Target, an integrase DNA-binding domain-containing protein from Pseudomonadota: MPLSDIACKRAKPKDKPYRLSDGDGLYLRVQTNGSKLWQLRYLYLDKENILSFGQYPLVSLLGARGKRDEAKKLLIAGIDPAARRKQEKITAITEARGACAA

Starting antibody Fv: VH: EVQLVQSGAEVKKPGESLKISCKGSGYLDPLSLVHWVRQAPGQRLEWMGSISVLTGKPAYNQKFKDRFVFSLDTSVSTAYLQISSLKAEDTAVYYCARQSWFDRDYWGQGTTVTVSS VL: DIQMTQSPSSVSASVGDRVTITCSASQGIDDYLNWYQQKPGKAPKLLIYHASILASGVPSRFSGSGSGTDFTLTISSLQPEDFATYYCQYQKGSRATFGGGTKLEIK

A model of the two together, with the target as the first chain:
């Protein structure tokens, strides 16, 4: 069922990476070195995609759920969350360069 | 709670047509696919294709391109499978399944179709 | 077109046995592999998705493993209600392909 914060904290590395599901496409990927990565698995225009939300515990379970919920709103609006993130990064770089030139 | 209810059993003759409905009990989630799956008596499950609720765009298994048409009526939360020019080999149970873009699917109860002269 | 090959096609087993069913893909499919259980006259029921994740309400005696081309479904201690036909399914995006099925019968 949905993850608890205790389940996230207590997850131990195994011989191979594995995923724990929170539902609605949100997973905690536990790597062999013990790092824990938030991933959203979703469908966009008939294609599967994976979007990373950062590492647990720096990104909390509640924080990761918030990022999933934002992505879900974009998907309902027909917008790829991955493309939106890339565009926001490009925009931030452009504004920094503009501020520096001014 | 989401439930999928399919239309009732059909007995048809070769050359006739039919249309199977698959109705959801609630709001039709735009972030879902409706899959159609066939099972002839004593045979394996066979994926026929799917249709996107958001776009209305179907994806067909190549085997089922010619006589099989998927459609949606979102105003009544219903997906349809239309089969034309029925053949005896179309005798099967037909299932619909709704898949969220994220995870879990829900299956209809199946519609038994018998095609005989 | 990805082909799914399931083995064995049938198996006889007793309550309490450990049962393993295998599924092979014609090319690498990462973890886009589901397992279904089907009882006569009923719609299929999802057991495992993404190769190894247990669906809600499925008993912990069911487990899935594998990635790439080779996958297994294991039932650690067979129960009377587990006698059914089991299907693997490649499913990615808008498309899917079922394996040929494995009929699990009581001995």
């Amino acid at each position: 069922m949905p993850l608890s914060d205790i389940a996230c904290k207590r997850a131990k590395p195994k011989d191979k990476p594995y995923r724990l599901s929170d539902g609605d496409g949100l997973y905690l990927r536990v790597q062999t070195n013990g790092s824990k990565l938030w991933q959203l698995r979703y469908l966009y225009l008939d294609k599967e995609n994976i979007l990373s939300f950062g590492q647990y515990p720096l990104v909390s379970l509640l924080g990761a759920r918030g990022k999933r919920d934002e992505a879900k709103k974009l998907l309902i609006a027909g917008i790829d969350p991955a493309a939106r993130r890339k565009q926001e990064k490009i925009t931030a770089i452009t504004e920094a360069r503009g501020a520096c030139a001014a | 709670e989401v439930q999928l209810v399919q239309s009732g059993a059909e007995v048809k003759k070769p050359g006739e047509s039919l249309k199977i409905s698959c109705k959801g009990s609630g709001y039709l989630d735009p972030l879902s696919l409706v899959h159609w799956v066939r099972q002839a008596p004593g045979q394996r499950l066979e994926w026929m294709g799917s249709i996107s609720v958001l776009t209305g765009k179907p994806a067909y298994n190549q085997k089922f391109k010619d006589r099989f048409v998927f459609s949606l009526d979102t105003s009544v939360s219903t997906a349809y499978l239309q089969i034309s020019s029925l053949k005896a080999e179309d005798t099967a149970v037909y299932y619909c399944a709704r898949q969220s873009w994220f995870d879990r699917d829900y299956w209809g109860q199946g519609t038994t179709v018998t095609v005989s002269s | 077109d990805i082909q799914m090959t399931q083995s064995p096609s049938s198996v006889s087993a007793s309550v309490g046995d450990r049962v393993t069913i295998t599924c092979s893909a014609s090319q690498g499919i990462d973890d886009y592999l589901n397992w279904y259980q089907q009882k006569p006259g009923k719609a299929p029921k999802l057991l495992i998705y993404h190769a190894s994740i247990l669906a809600s309400g499925v008993p912990s005696r069911f487990s899935g493993s594998g990635s790439g081309t080779d996958f297994t479904l294991t039932i650690s201690s067979l129960q009377p209600e587990d006698f059914a036909t089991y299907y693997c399914q490649y499913q990615k995006g808008s498309r899917a392909t079922f394996g040929g099925g494995t009929k699990l019968e009581i001995k």

The site spans strands bearing Arg19, Tyr27, Arg41 and Leu43, loops bearing Asp24 and Asp46, and a helix bearing Lys72, Leu75 and Ile76. Antibody residues are marked HC (heavy chain) or LC (light chain) and numbered sequentially along each chain; unmarked residues are the target's. All structures and binding effects here are computed, not measured.

The first variant puts alanine in place of HC Ser52, which has no steady contact, and proline in place of LC Gly93, whose backbone hydrogen-bonds to Glu48. It ranks far lower than the start, and no reliable complex emerges. Proline lacks an amide hydrogen and restricts the backbone, which may spoil that bond.

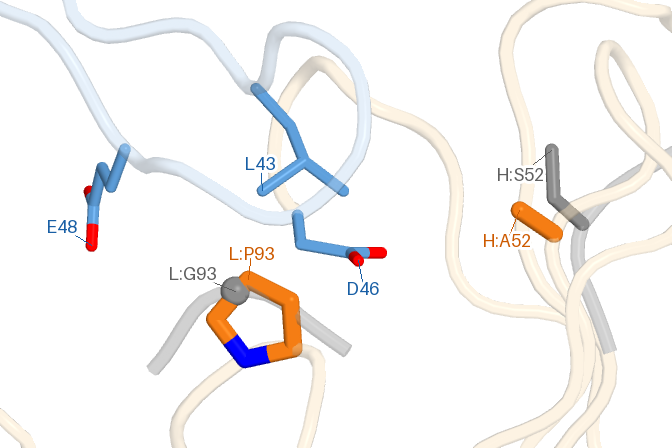
Proline at LC 93 and alanine at HC 52 with Leu43, Asp46 and Glu48, showing old side chains in gray, new in orange and target residues in blue. Each close-up shows one of several predicted models, with close polar atoms joined by dashes; some don't hold up in repeat predictions, and the text doesn't count them.

LC Asp31 forms salt bridges with Arg19 and Arg41, while framework residue LC Tyr49 hydrogen-bonds to Ser21 and lies against Tyr27. Asparagine in place of the first and arginine in place of the second bring a large predicted loss. The binding mode becomes uncertain, plausibly because both mutations make the antibody more positive opposite two arginines.

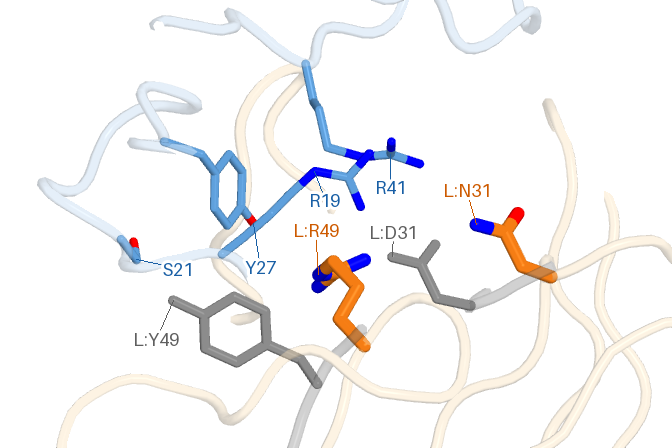
Arginine at LC 49 and asparagine at LC 31, with Arg19, Ser21, Tyr27 and Arg41.

Next come arginine in place of HC Lys57 and tryptophan in place of LC Ser94, both originally just grazing Asp46. The calculation disfavors the pair. Tryptophan rests against Asp46, but arginine finds no steady partner, and covering a carboxylate with a ring may cost solvation.

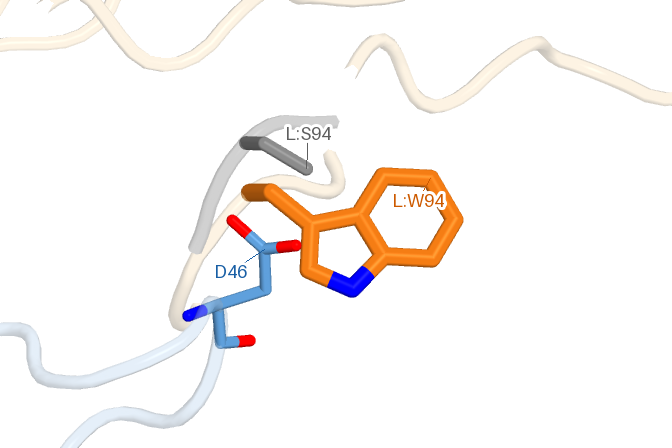
Tryptophan at LC 94, with Asp46.

Glycine goes in place of HC Leu33, which contacts Leu43, and arginine in place of LC His50, which hydrogen-bonds to Tyr27 and touches Arg41. This variant is expected to be a much weaker binder. It cannot be placed with confidence; lost hydrophobic contact and repulsion from Arg41 could both contribute.

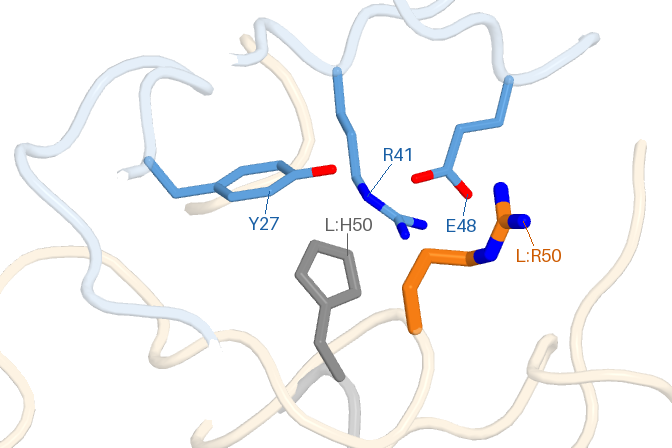
Arginine at LC 50, with Tyr27, Arg41 and Glu48.

HC Thr55 only brushes Leu45, whereas HC Phe102 sits among Asp24, Gly25, Leu40, Tyr42, Lys72 and Leu75. Tryptophan in place of the threonine, with tyrosine in place of the phenylalanine, is predicted to strengthen binding, and this becomes the current lead. HC Trp55 covers Tyr44, Leu45 and Gly78, and HC Lys57 gains a salt bridge to Asp46. HC Tyr102 moves to hydrogen-bond with Glu48, leaving much of its old pocket to HC Trp101. The added buried surface probably helps, though the two mutations cannot be separated.

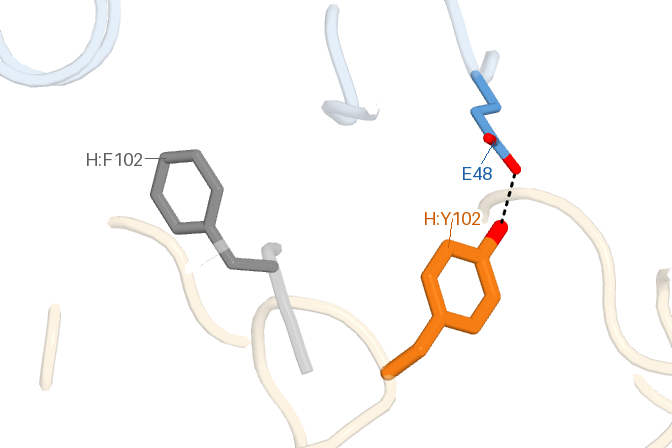
Tyrosine at HC 102 with Glu48, the old binder overlaid on the new pose.

Arginine in place of HC Trp101, now against Asp24, Gly25, Tyr42 and Lys72, is paired with lysine in place of HC Tyr102, a partner of Glu48. The predicted loss is large. Both new residues reach only Asp24, and HC Arg104 loses its salt bridge there. Positive charge seems a poor substitute for aromatic packing.

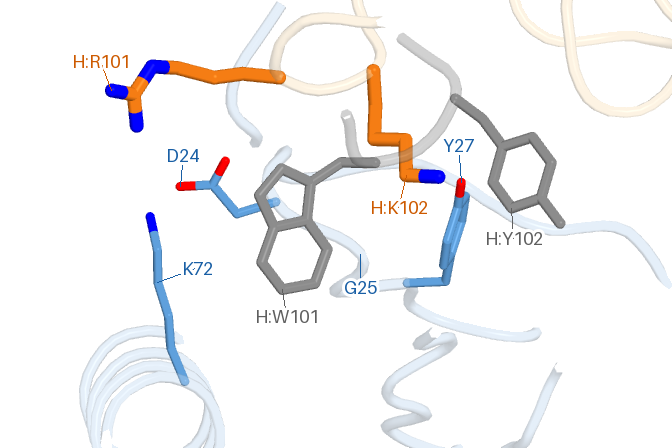
Arginine at HC 101 and lysine at HC 102 with Asp24, Gly25, Tyr27 and Lys72, the old binder overlaid on the new pose.

Methionine in place of HC Leu33, the Leu43 contact, accompanies arginine in place of LC Asp31, the partner of Arg19 and Arg41. The variant ranks far below the current lead and has no dependable pose. Turning two salt bridges into repulsions is the likeliest cause.

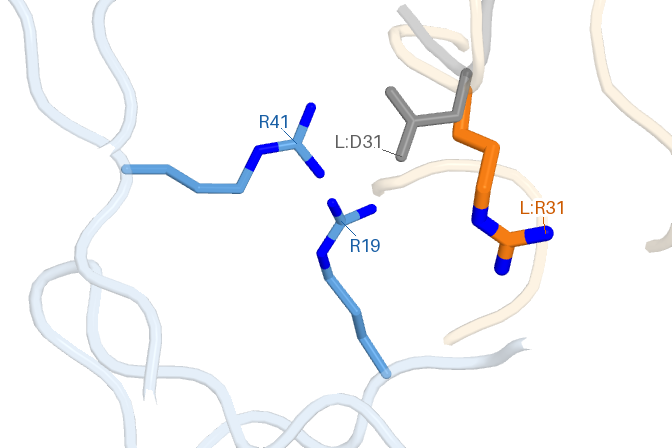
Arginine at LC 31 with Arg19 and Arg41, the variant overlaid on the earlier design's pose.

At the same sites, serine in place of HC Leu33 and tyrosine in place of LC Asp31 are predicted to weaken binding. Serine lets go of Leu43. Tyrosine lies against both arginines and hydrogen-bonds to Arg41, which may only partly repay the missing charge.

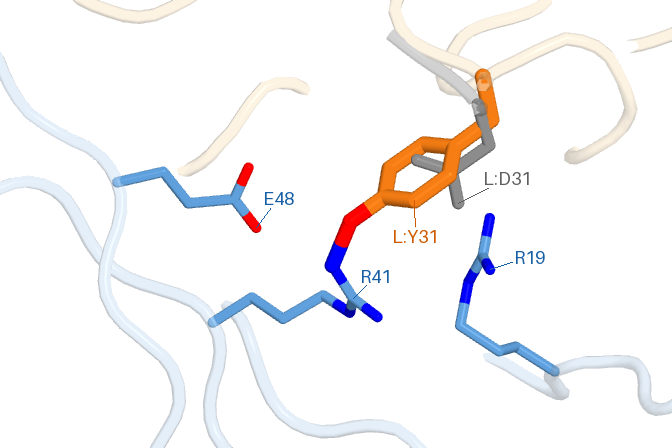
Tyrosine at LC 31, with Arg19, Arg41 and Glu48.

HC Pro30 rests on Ile76, and HC Leu54 skims Leu75, Ile76 and Gly78. Threonine in place of the proline and phenylalanine in place of the leucine are strongly disfavored by the calculation. Threonine scarcely reaches Ile76, while phenylalanine takes over Gly78 from HC Trp55. Crowding and a looser CDR-H1 are possible, but these small contact changes do not fully explain the drop.

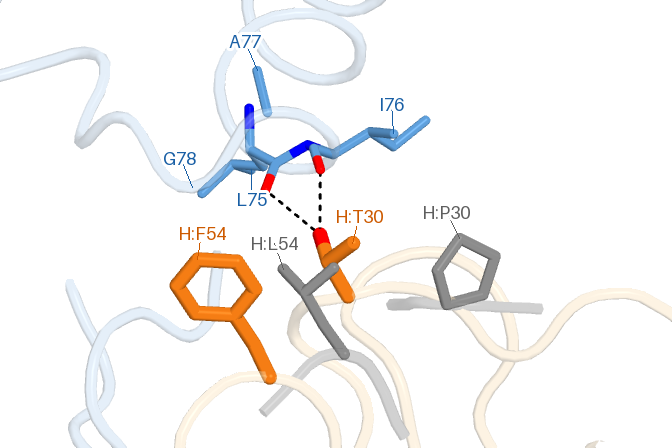
Phenylalanine at HC 54 and threonine at HC 30, with Leu75, Ile76, Ala77 and Gly78.

Another variant has alanine in place of HC Asp103, close to the like-charged Asp24, and arginine in place of LC Gly93, lightly touching Leu43, Asp46 and Glu48. It ranks much lower, without a credible complex. Any relief of repulsion is evidently outweighed; LC 93 may lack room for a side chain, or the aspartate may be useful.

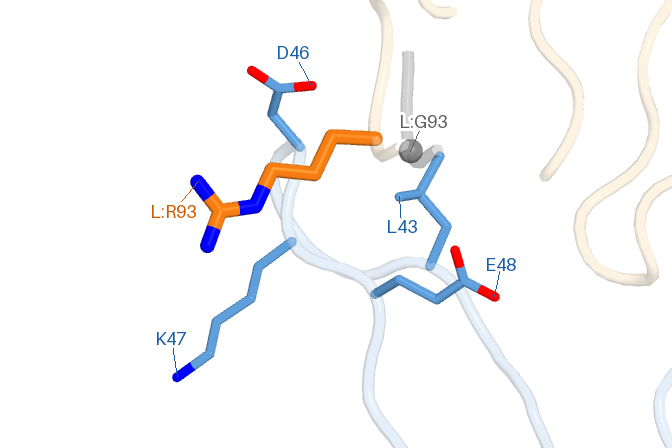
Arginine at LC 93, with Leu43, Asp46, Lys47 and Glu48.

Methionine is tried again in place of HC Leu33, beside Leu43, now with proline in place of LC Ile53, which contacts Ser21 and Tyr27. Predicted binding is essentially unchanged, and the current lead stays. Both residues make less contact, perhaps offset by HC Trp101 reaching Leu40 and Leu75. Methionine's apparent tolerance here points to LC Arg31 as the problem in its earlier pairing.

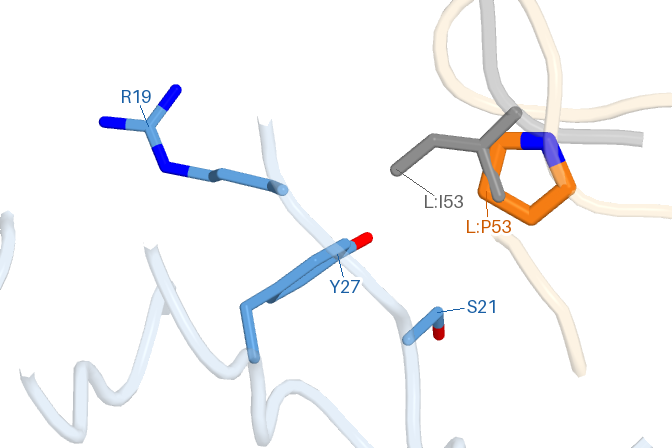
Proline at LC 53, with Arg19, Ser21 and Tyr27.

Tryptophan in place of HC Tyr102, bonded to Glu48, comes with lysine in place of HC Arg104, paired with Asp24. The result is a predicted gain, and both mutations are carried forward. Lysine keeps the salt bridge, tryptophan spreads across Arg41, Tyr42 and Glu48, and LC Gly93 regains its backbone bond to Glu48. Broader packing may be worth more than the tyrosine's hydrogen bond.

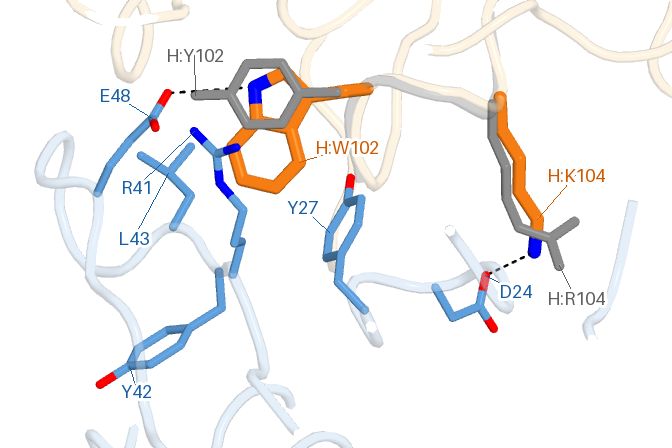
Tryptophan at HC 102 and lysine at HC 104, with Asp24, Arg41, Tyr42 and Glu48.

Phenylalanine then goes in place of that HC Trp102, and tyrosine in place of LC His50, which bonds to Tyr27 and touches Arg41. This variant is expected to be a stronger binder and becomes the current lead. Phenylalanine keeps the tryptophan's contacts and adds Leu43. Tyrosine hydrogen-bonds to Arg19 and lies against Arg19, Tyr27 and Arg41, although LC Asp31 loses its bridge to Arg41. Either ring, or both, may simply fit better.

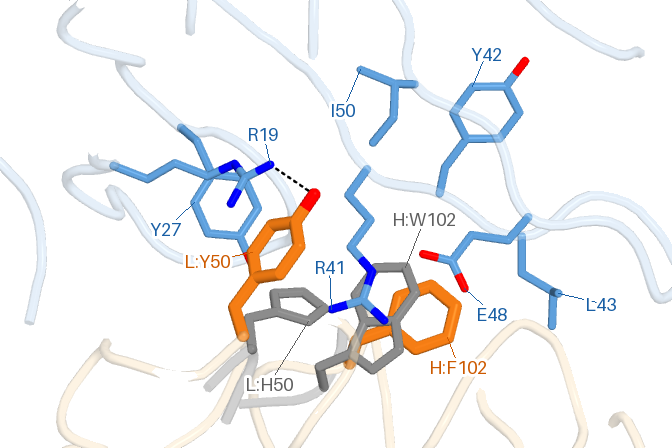
Phenylalanine at HC 102 and tyrosine at LC 50, with Arg19, Tyr27, Arg41, Tyr42, Leu43 and Glu48.

HC Leu31 lines the helix at Lys72, Leu75 and Ile76, and HC Trp101 fills the pocket between Asp24, Gly25, Leu40, Tyr42, Lys72 and Leu75. Tyrosine in place of the leucine and glutamate in place of the tryptophan are predicted to weaken binding sharply. Tyrosine preserves the helix contacts, so glutamate is the likelier culprit: it pairs with Lys72 but gives up the hydrophobic contacts and sits near the negative Asp24.

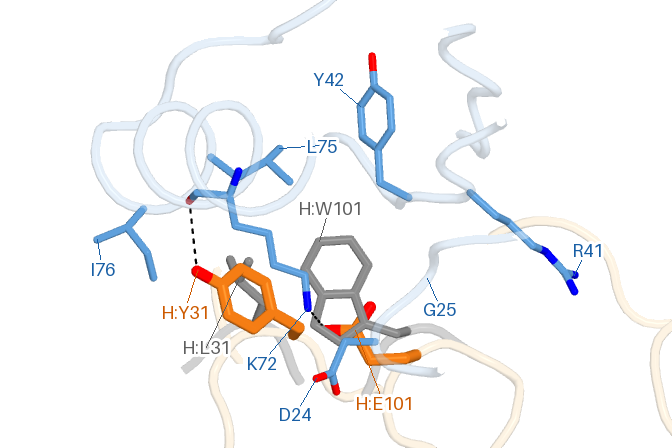
Glutamate at HC 101 and tyrosine at HC 31, with Asp24, Tyr42, Lys72, Leu75 and Ile76.

Lysine is put in place of HC Asp103, which now hydrogen-bonds to the backbone of Asp24 and Gly25, and arginine in place of LC Tyr32, which contacts Arg41 and Glu48. The pair ranks lower. Arginine forms a salt bridge with Glu48, but lysine finds no lasting contact. The aspartate's backbone bonds may outweigh its nearness to a like charge.

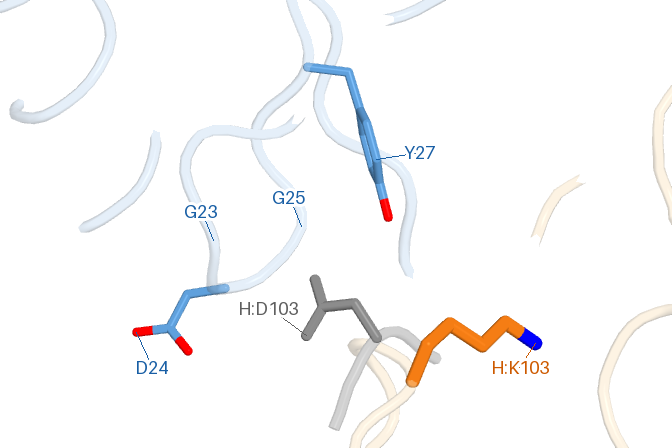
Lysine at HC 103, with Gly23, Asp24, Gly25 and Tyr27.

Leucine in place of the pocket-filling HC Trp101, plus histidine in place of LC Lys92, against Glu48, gives a predicted loss. Histidine still touches Glu48, but leucine retains only Asp24. The pocket seems to need size as well as hydrophobicity.

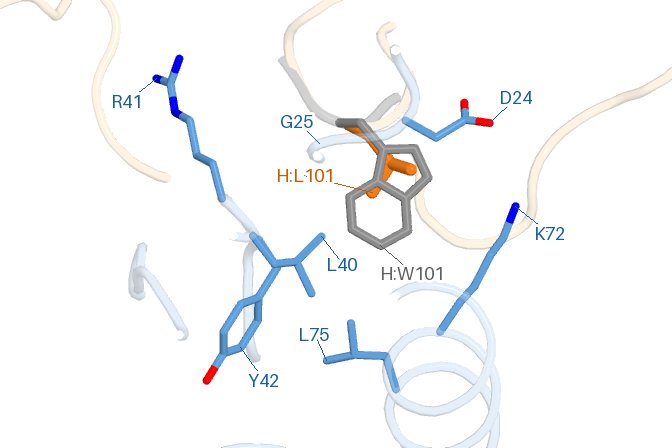
Leucine at HC 101, with Asp24, Gly25, Leu40, Tyr42, Lys72 and Leu75.

Threonine in place of HC Tyr27, which grazes Lys72, and arginine in place of LC Leu54, which has no steady contact, leave the ranking about level, so neither is kept. Neither new residue engages the target, consistent with peripheral positions, though HC Asp29 loses both its bridge to Lys72 and its proximity to Asp24.

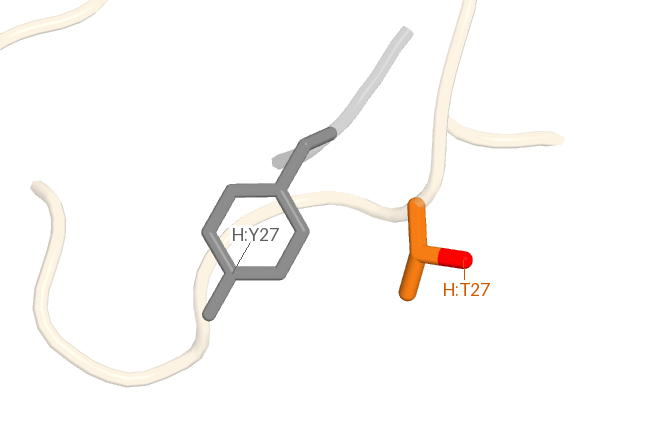
Threonine at HC 27, with the old binder overlaid on the new pose and no target residue near enough to draw.

The best design carries HC Trp55, HC Lys104 and LC Tyr50, with HC 102 back at phenylalanine. It ranks far above the start, and its interface is predicted with confidence.

Its sequence: VH: EVQLVQSGAEVKKPGESLKISCKGSGYLDPLSLVHWVRQAPGQRLEWMGSISVLWGKPAYNQKFKDRFVFSLDTSVSTAYLQISSLKAEDTAVYYCARQSWFDKDYWGQGTTVTVSS VL: DIQMTQSPSSVSASVGDRVTITCSASQGIDDYLNWYQQKPGKAPKLLIYYASILASGVPSRFSGSGSGTDFTLTISSLQPEDFATYYCQYQKGSRATFGGGTKLEIK

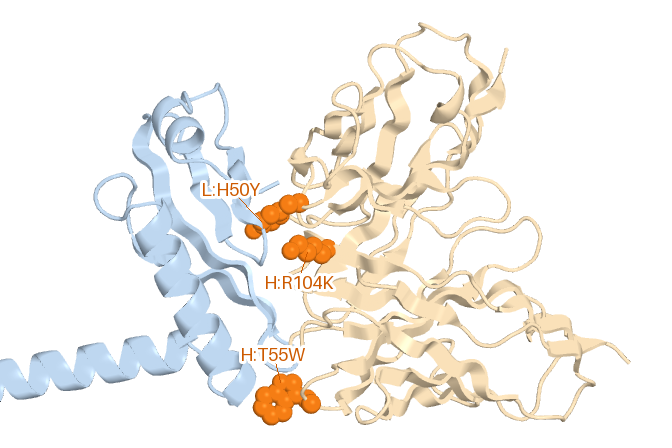
The whole final complex, with the target pale blue, the binder pale orange and side chains that differ from the start as orange spheres.

Since mutations came in pairs, single-position preferences are inferences. The predictions favor an aromatic core: tryptophan at HC 101 between Asp24 and Leu75, phenylalanine at HC 102 over Arg41 to Leu43, tryptophan at HC 55 on Tyr44 and Leu45, and tyrosines at LC 49 and 50 against Tyr27. Around it they favor nonpolar residues at HC 30, 31, 33 and 54, aspartate at LC 31 facing Arg19, aspartate at HC 103 for backbone hydrogen bonds, lysines at HC 57 and 104 facing Asp46 and Asp24, and glycine at LC 93. They disfavor positive charge near Arg19 and Arg41, smaller or charged residues at HC 101, and proline or arginine at LC 93.